User: The target is the ASCH domain-containing protein, from Bacteria: MKALSIKQPWATLIANGIKTLEVRSWKVNYRGPLVIVSSKQPNRIALEEHGLENAPNGVTIALVDLFNVREGRRQDKKAALVDPTGKYVWEMRMIQKLPAVPVKGRLGFYDLPVGVARKCGLTSGA
The starting binder, a 70-residue minibinder, is the first reference: QLLSDAEALDAYEQLKEERPAYVEAGQEFFREASARGGEDITLASMRAYLRRRGASDAVANVLFQVLDQQ

Modelled complex:
């Protein structure tokens, strides 16, 4: 199961359907299920701006469908909540919210530890 | 192991002035890995990439931490 760490409040805003585009300077060819994990360190200014000061950090947040990655455009600002011009937008569709399971500090595009996936109910009963 | 975001940003600004070739190498890592499909964009891969260029894991951590969000 692939995972991506995203700073709060952006991870919670994705889980709530308010943010549908994640913005990165880099892209992947992978498409399919993706676990959103909140980073250990949030964007504190954005937490206050969105009233999400209590959003959990360092835990699983949501399972999404990553169905496209493309160049960002200024008109994407509403869906991304930042202007993604000159960067890539990762188009995401909510599948389900996940229980908050701690994940050790990992960066980038990585495999979710099997124990974490199991606690989230993302592995078949094996 | 990882610095706070504020510490990483300070270290990154220092690298930009003192070791701009390391910053360029970090940017190259993301660009090249993206061109190959992006499935190895991990901190471990960045560390290996930077080691070949004489940079410490601490430098690689800072570059990954800051440039991931650029």
């Amino acid at each position: 199961m692939k995972a991506l760490s995203i700073k709060q409040p952006w991870a919670t805003l994705i889980a709530n359907g308010i943010k549908t585009l994640e913005v990165r300077s880099w892209k992947v060819n992978y498409r399919g299920p993706l676990v959103i994990v909140s980073s250990k360190q949030p964007n504190r200014i954005a937490l206050e701006e969105h009233g999400l000061e209590n959003a959990p950090n360092g835990v699983t947040i949501a399972l999404v469908d990553l169905f496209n990655v493309r160049e960002g455009r200024r008109q994407d600002k509403k869906a991304a909540l930042v202007d993604p011009t000159g960067k890539y937008v990762w188009e995401m569709r909510m599948i389900q919210k996940l229980p908050a399971v701690p994940v050790k500090g990992r960066l980038g595009f990585y495999d979710l530890p099997v124990g974490v996936a199991r606690k989230c109910g993302l592995t078949s009963g094996a | 192991q990882l610095l706070s975001d504020a510490e990483a940003l300070d270290a990154y600004e220092q690298l930009k002035e003192e070791r701009p070739a390391y910053v360029e190498a970090g940017q190259e890592f993301f660009r090249e890995a993206s061109a190959r499909g992006g499935e190895d964009i991990t901190l471990a891969s960045m560390r290996a990439y930077l080691r070949r260029r004489g940079a410490s894991d601490a430098v690689a951590n800072v570059l990954f931490q800051v440039l991931d969000q650029q």
Nothing here was measured in a laboratory; the structures and the binding effects are all computed predictions. What does F64L do, on helix 4 of the binder?

Reply: This candidate is predicted to bind more weakly, so the reference stays as it is. In the reference, the binder's F64 lies against L107 and G108, in a loop of the target. With L64, the model no longer settles on a placement that can be trusted, so there are no new contacts to compare. Leucine is still greasy but shorter than phenylalanine, and may cover L107 less well.

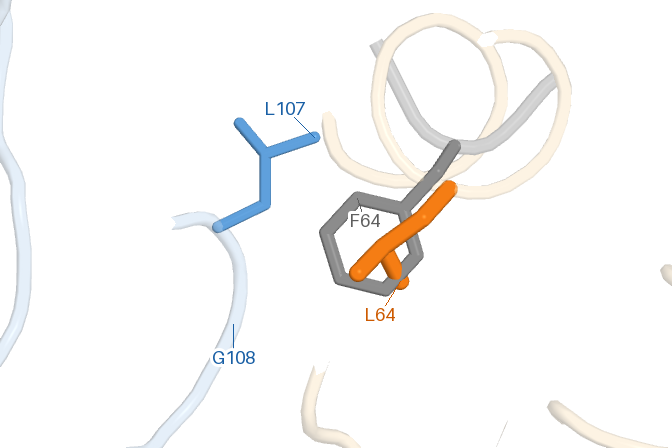
Close-up of F64L, with the old side chain in gray, the new one in orange and the target's L107 and G108 in blue. Each close-up shows one of several predicted models, with close polar atoms joined by dashes; the text counts only contacts that most of the models share.

User: What about F64M at the same position?

Reply: F64M ranks higher and becomes the new reference. M64 keeps the contact with the target's L107 but gives up the one with G108. Elsewhere, the binder's D5 gains a hydrogen bond to Q41, E39 a salt bridge with K2, and the side chain of D68 a hydrogen bond to the backbone of G108. S34 loses its packing on K27, and the backbone of L67 its hydrogen bond to S25. Methionine is long, flexible and nonpolar, which probably suits the greasy surface of L107 without needing an aromatic ring.

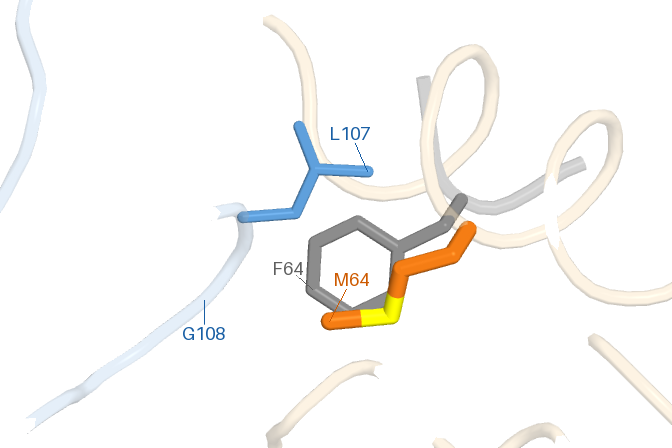
Close-up of F64M beside the target's L107 and G108.

User: Next is A58S, also on helix 4. Does a small polar side chain change anything there?

Reply: Hardly: the candidate ranks level with the reference, and A58 is kept. Neither alanine nor serine has a steady contact with the target here. The one shift is at a distance, where the binder's S34 again rests on K27. An edit this small, away from the interface, would be expected to matter little.

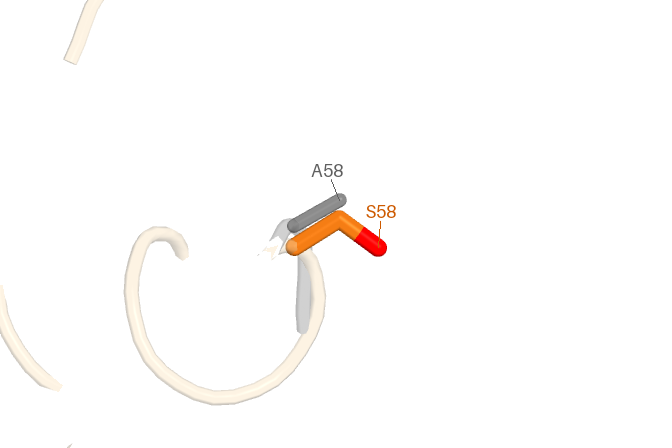
Close-up of A58S, where no target residue is close enough to be drawn.

User: E39 sits in a loop of the binder. What happens with E39Q?

Reply: No real change is predicted, and E39 stays. Glutamate forms a salt bridge with the target's K2 and packs against F109. Glutamine is similar in size but uncharged, so it keeps the packing and loses the salt bridge. That suggests the charge pair with K2 adds little to predicted binding.

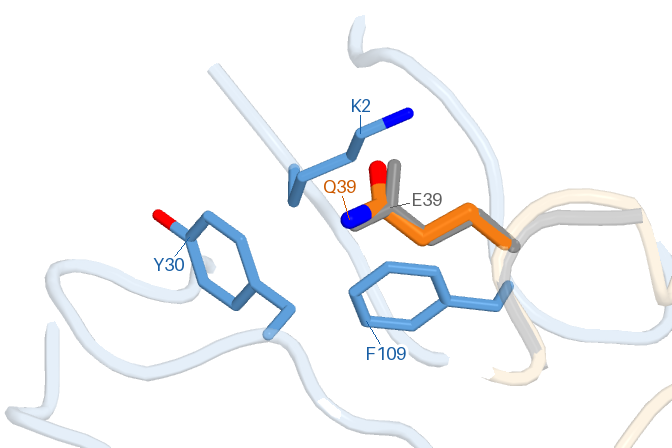
Close-up of E39Q with the target's K2, Y30 and F109.

User: And L67H, near the end of helix 4?

Reply: L67H comes out about even with the reference, so L67 remains. The leucine makes only slight contact with the target's S25 and W26. In the candidate, the backbone of H67 forms a hydrogen bond to S25, a contact that doesn't depend on the new side chain. Next to it, D68 loses a hydrogen bond to W26 but gains a backbone one to R24 and packing on L107. These gains and losses may roughly cancel.

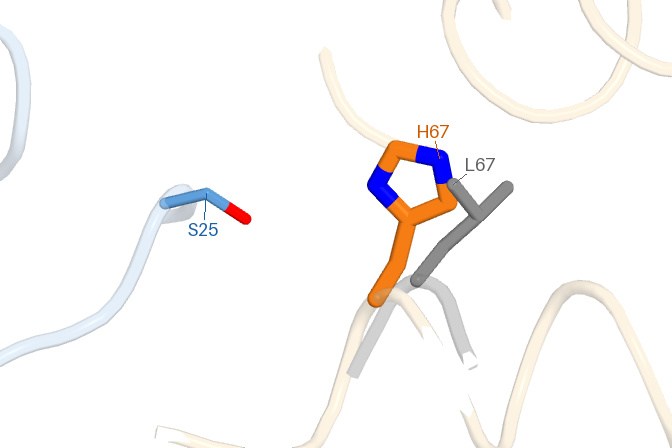
Close-up of L67H with the target's S25.

User: D5, on helix 1, faces a lysine. What does D5N do?

Reply: It makes no clear difference to predicted binding, and D5 is retained. The aspartate has a salt bridge with the target's K7, packs on Q41, and hydrogen-bonds to Q41 through both its side chain and its backbone. N5 keeps the packing and the backbone hydrogen bond, but the salt bridge and the side-chain hydrogen bond are gone. Asparagine has no charge to offer K7, yet the prediction barely registers the loss.

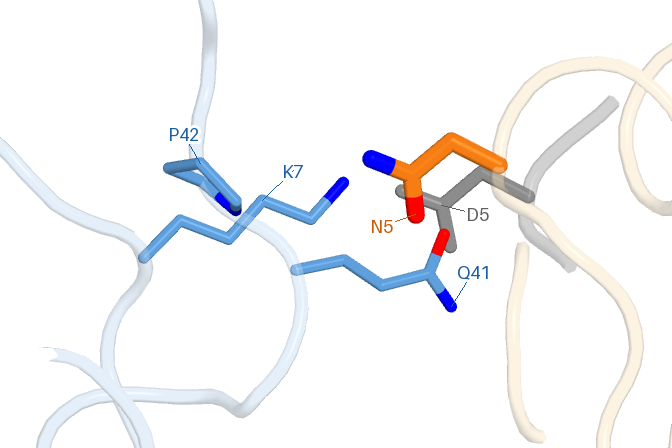
Close-up of D5N with the target's K7, Q41 and P42.

User: Now L43W, on helix 3. Does a large aromatic help there?

Reply: This candidate ranks far lower, and L43 stays. The leucine only grazes the target's L107. With tryptophan, the predicted placement becomes too uncertain to read any contacts from. The likeliest reason is size: tryptophan is much bulkier than leucine and may not fit in the space available.

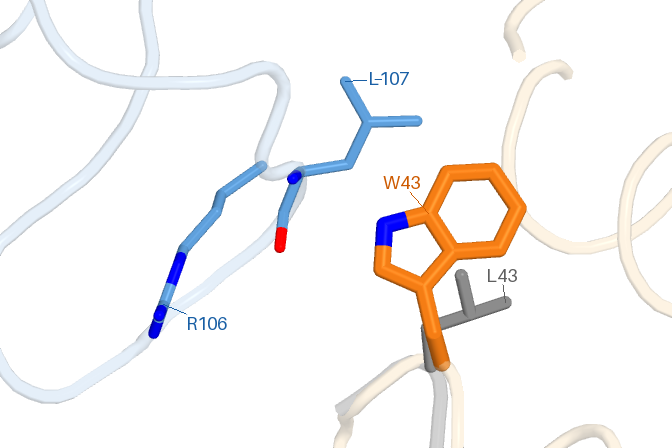
Close-up of L43W with the target's R106 and L107.

User: What about S34F, on helix 2?

Reply: Binding is predicted to be much weaker, so S34 is kept. The serine side chain hydrogen-bonds to the backbone of the target's K27. Phenylalanine can't make that bond and is far larger, and the model finds no placement for it that can be relied on. Its bulk is a plausible cause, though without a trusted pose this stays a guess.

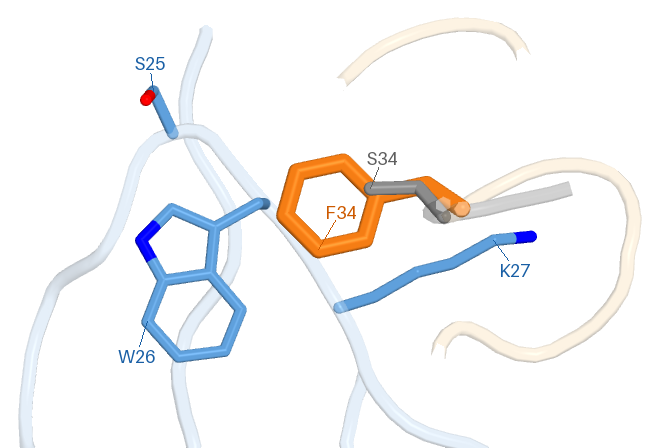
Close-up of S34F, with the variant laid onto the earlier design's pose, near the target's S25, W26 and K27.

User: L3 is in the loop before helix 1. What does L3R change?

Reply: Next to nothing: the candidate and the reference rank about equally, and L3 stays. Leucine touches the target's Q41 only lightly, and so does arginine. The added positive charge finds no partner in the model, which fits the flat result.

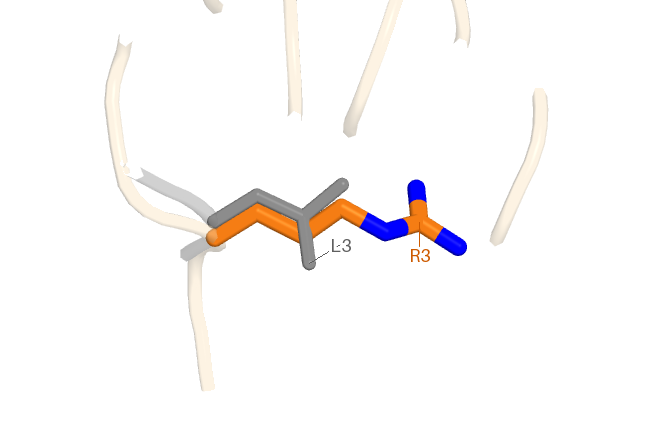
Close-up of L3R, where no target residue is close enough to be drawn.

User: F30, on helix 2, packs against a target tryptophan. What does F30L do?

Reply: F30L is predicted to bind more tightly, and it is carried forward into the reference. L30 still packs on W26, so the greasy contact survives without the aromatic ring. Around it, S34 regains its packing on K27, and backbone hydrogen bonds appear from L67 to S25 and from D68 to R24. A smaller nonpolar side chain may let the neighboring residues settle closer, though the contacts alone can't prove it.

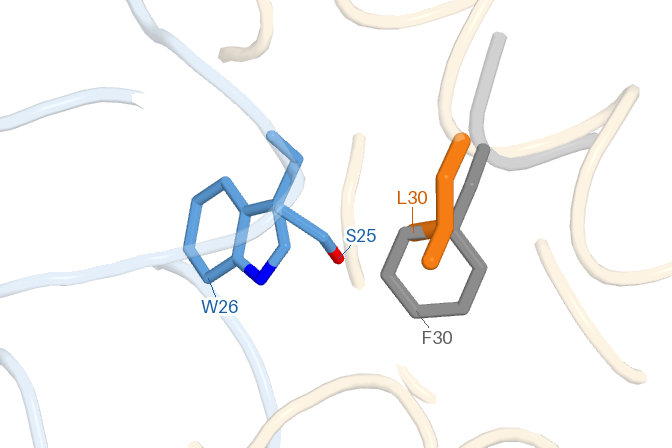
Close-up of F30L with the target's S25 and W26.

User: With L30 in the reference, what does S34E do? A negative charge beside K27 sounds reasonable.

Reply: It ranks lower even so, and S34 remains. E34 keeps the side-chain hydrogen bond to the backbone of K27 and the packing on that lysine, and it also packs on W26. Elsewhere, E39 gains packing on Y30 and Q65 on L107. But D5 loses its side-chain hydrogen bond to Q41, and the backbone hydrogen bonds from L67 to S25 and from D68 to R24 disappear. Glutamate is larger than serine, and making room for it may disturb those neighbors.

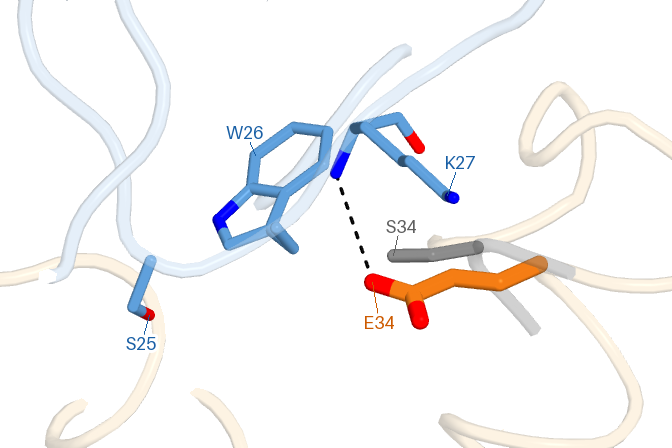
Close-up of S34E with the target's S25, W26 and K27.

User: D68 is on helix 4, close to R24 and W26. What about D68F?

Reply: The predicted effect is a large loss of binding, so D68 is kept. The aspartate has a salt bridge with the target's R24, side-chain hydrogen bonds to W26 and to the backbone of G108, backbone hydrogen bonds to R24 and W26, and packing on L107. F68 packs on L4, W26 and G108 and keeps the backbone hydrogen bond to R24. The greasy side chain can't replace the charge or the side-chain hydrogen bonds, which probably explains much of the drop.

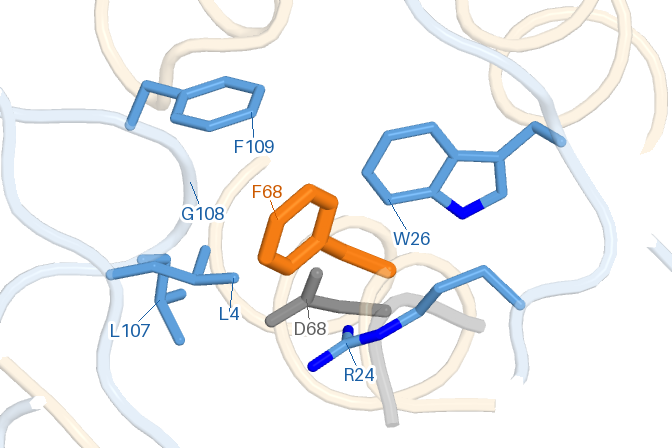
Close-up of D68F with the target's L4, R24, W26, L107, G108 and F109.

User: Does D5N behave differently now that the reference carries L30?

Reply: No, it is again predicted to be about as good as the reference, and D5 stays. The salt bridge with K7 and the side-chain hydrogen bond to Q41 are lost, while the backbone hydrogen bond and the packing on Q41 remain. This time the asparagine side chain also hydrogen-bonds to the backbone of P42, which may offset part of the loss.

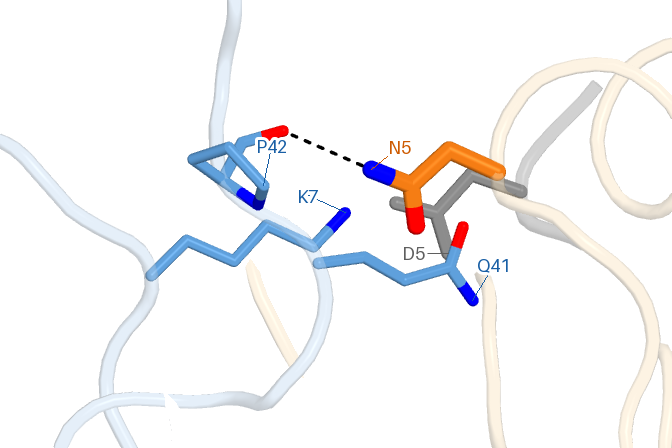
Close-up of D5N, on the reference with L30, with the target's K7, Q41 and P42.

User: Q69 lies in the loop after helix 4. What does Q69D do?

Reply: Q69D ranks higher and joins the reference. Q69 only packs on the target's K7. D69 instead forms a salt bridge with K87, a side-chain hydrogen bond to the backbone of S25, and both packing and a backbone hydrogen bond on R24. Its neighbor Q70 gains packing on S5 and a hydrogen bond to S39, while D68 loses its backbone hydrogen bond to R24. A negative charge likely suits this basic patch better than a neutral side chain.

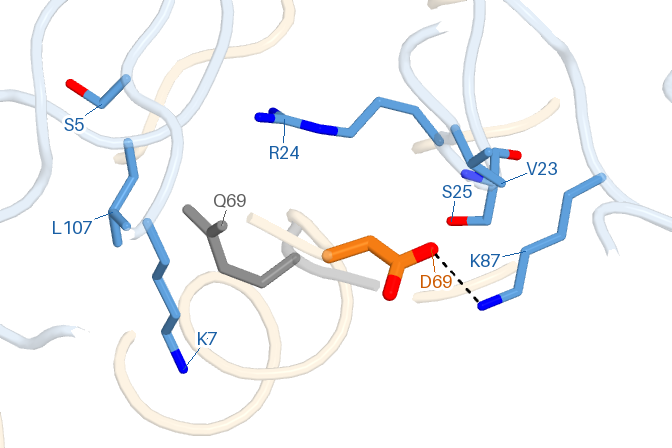
Close-up of Q69D with the target's S5, K7, V23, R24, S25, K87 and L107.

User: And if that new aspartate becomes leucine, D69L?

Reply: Predicted binding falls sharply, and D69 stays. L69 packs on K7 but has none of the aspartate's contacts with R24, S25 and K87. The backbone hydrogen bond from D68 to W26 goes too, as do Q70's contacts with S5 and S39. Leucine has neither charge nor hydrogen-bonding groups in its side chain, a poor match for lysine and arginine.

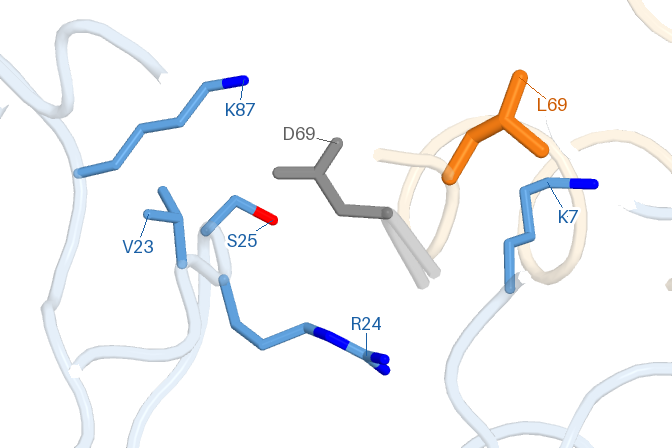
Close-up of D69L with the target's K7, V23, R24, S25 and K87.

User: With D69 in the reference, how does D5N fare?

Reply: The two are predicted to bind about equally well, so D5 is kept. As before, N5 holds on to the packing and the backbone hydrogen bond with Q41, and gives up the salt bridge with K7 and the side-chain hydrogen bond. Losing the negative charge here seems tolerable.

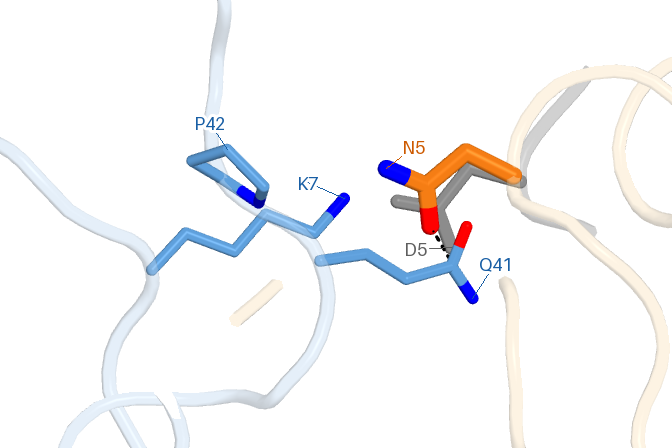
Close-up of D5N, on the reference with D69, with the target's K7, Q41 and P42.

User: What if the charge at that position is reversed, with D5K?

Reply: That candidate ranks far lower, and D5 stays. K5 sits close to the target's K7, like charge near like charge, and the aspartate's contacts with K7 and Q41 are all gone. Repulsion between the two lysines is the likely reason, since neutral asparagine was tolerated.

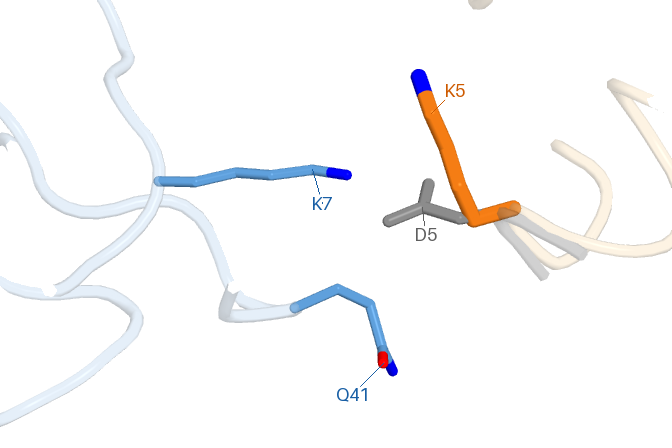
Close-up of D5K with the target's K7 and Q41.

User: Which design stands best at the end, and what does this target want from a binder?

Reply: The best is the reference carrying F64M, F30L and Q69D, which is predicted to bind far more tightly than the starting design: QLLSDAEALDAYEQLKEERPAYVEAGQEFLREASARGGEDITLASMRAYLRRRGASDAVANVLMQVLDDQ

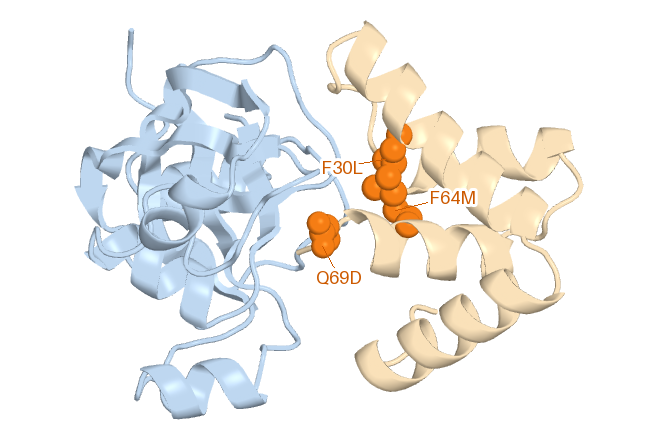
The whole final complex, with the target in pale blue, the binder in pale orange, and the side chains that differ from the start as orange spheres.

The predictions favor acidic side chains facing the target's basic residues. D68, by R24 and W26, and D69, by R24 and K87, carry much of the interface, and a greasy replacement at either costs a great deal. Position 5, beside K7, accepts aspartate or asparagine but not lysine.

Greasy contacts matter too, but the shape has to suit. Methionine is favored over phenylalanine and leucine at position 64, against L107, and leucine over phenylalanine at position 30, against W26. Position 34, by K27, favors small, polar serine over glutamate or phenylalanine, and position 43 should not take a tryptophan.

Positions 3, 39, 58 and 67 look tolerant of the single edits tried there. L2, G37, I41 and Q70 also touch the target in the final model, but no edit tests them, so their importance remains open. What to avoid is added bulk at positions 34 and 43, positive charge near K7, and greasy side chains where R24 and K87 call for an acid.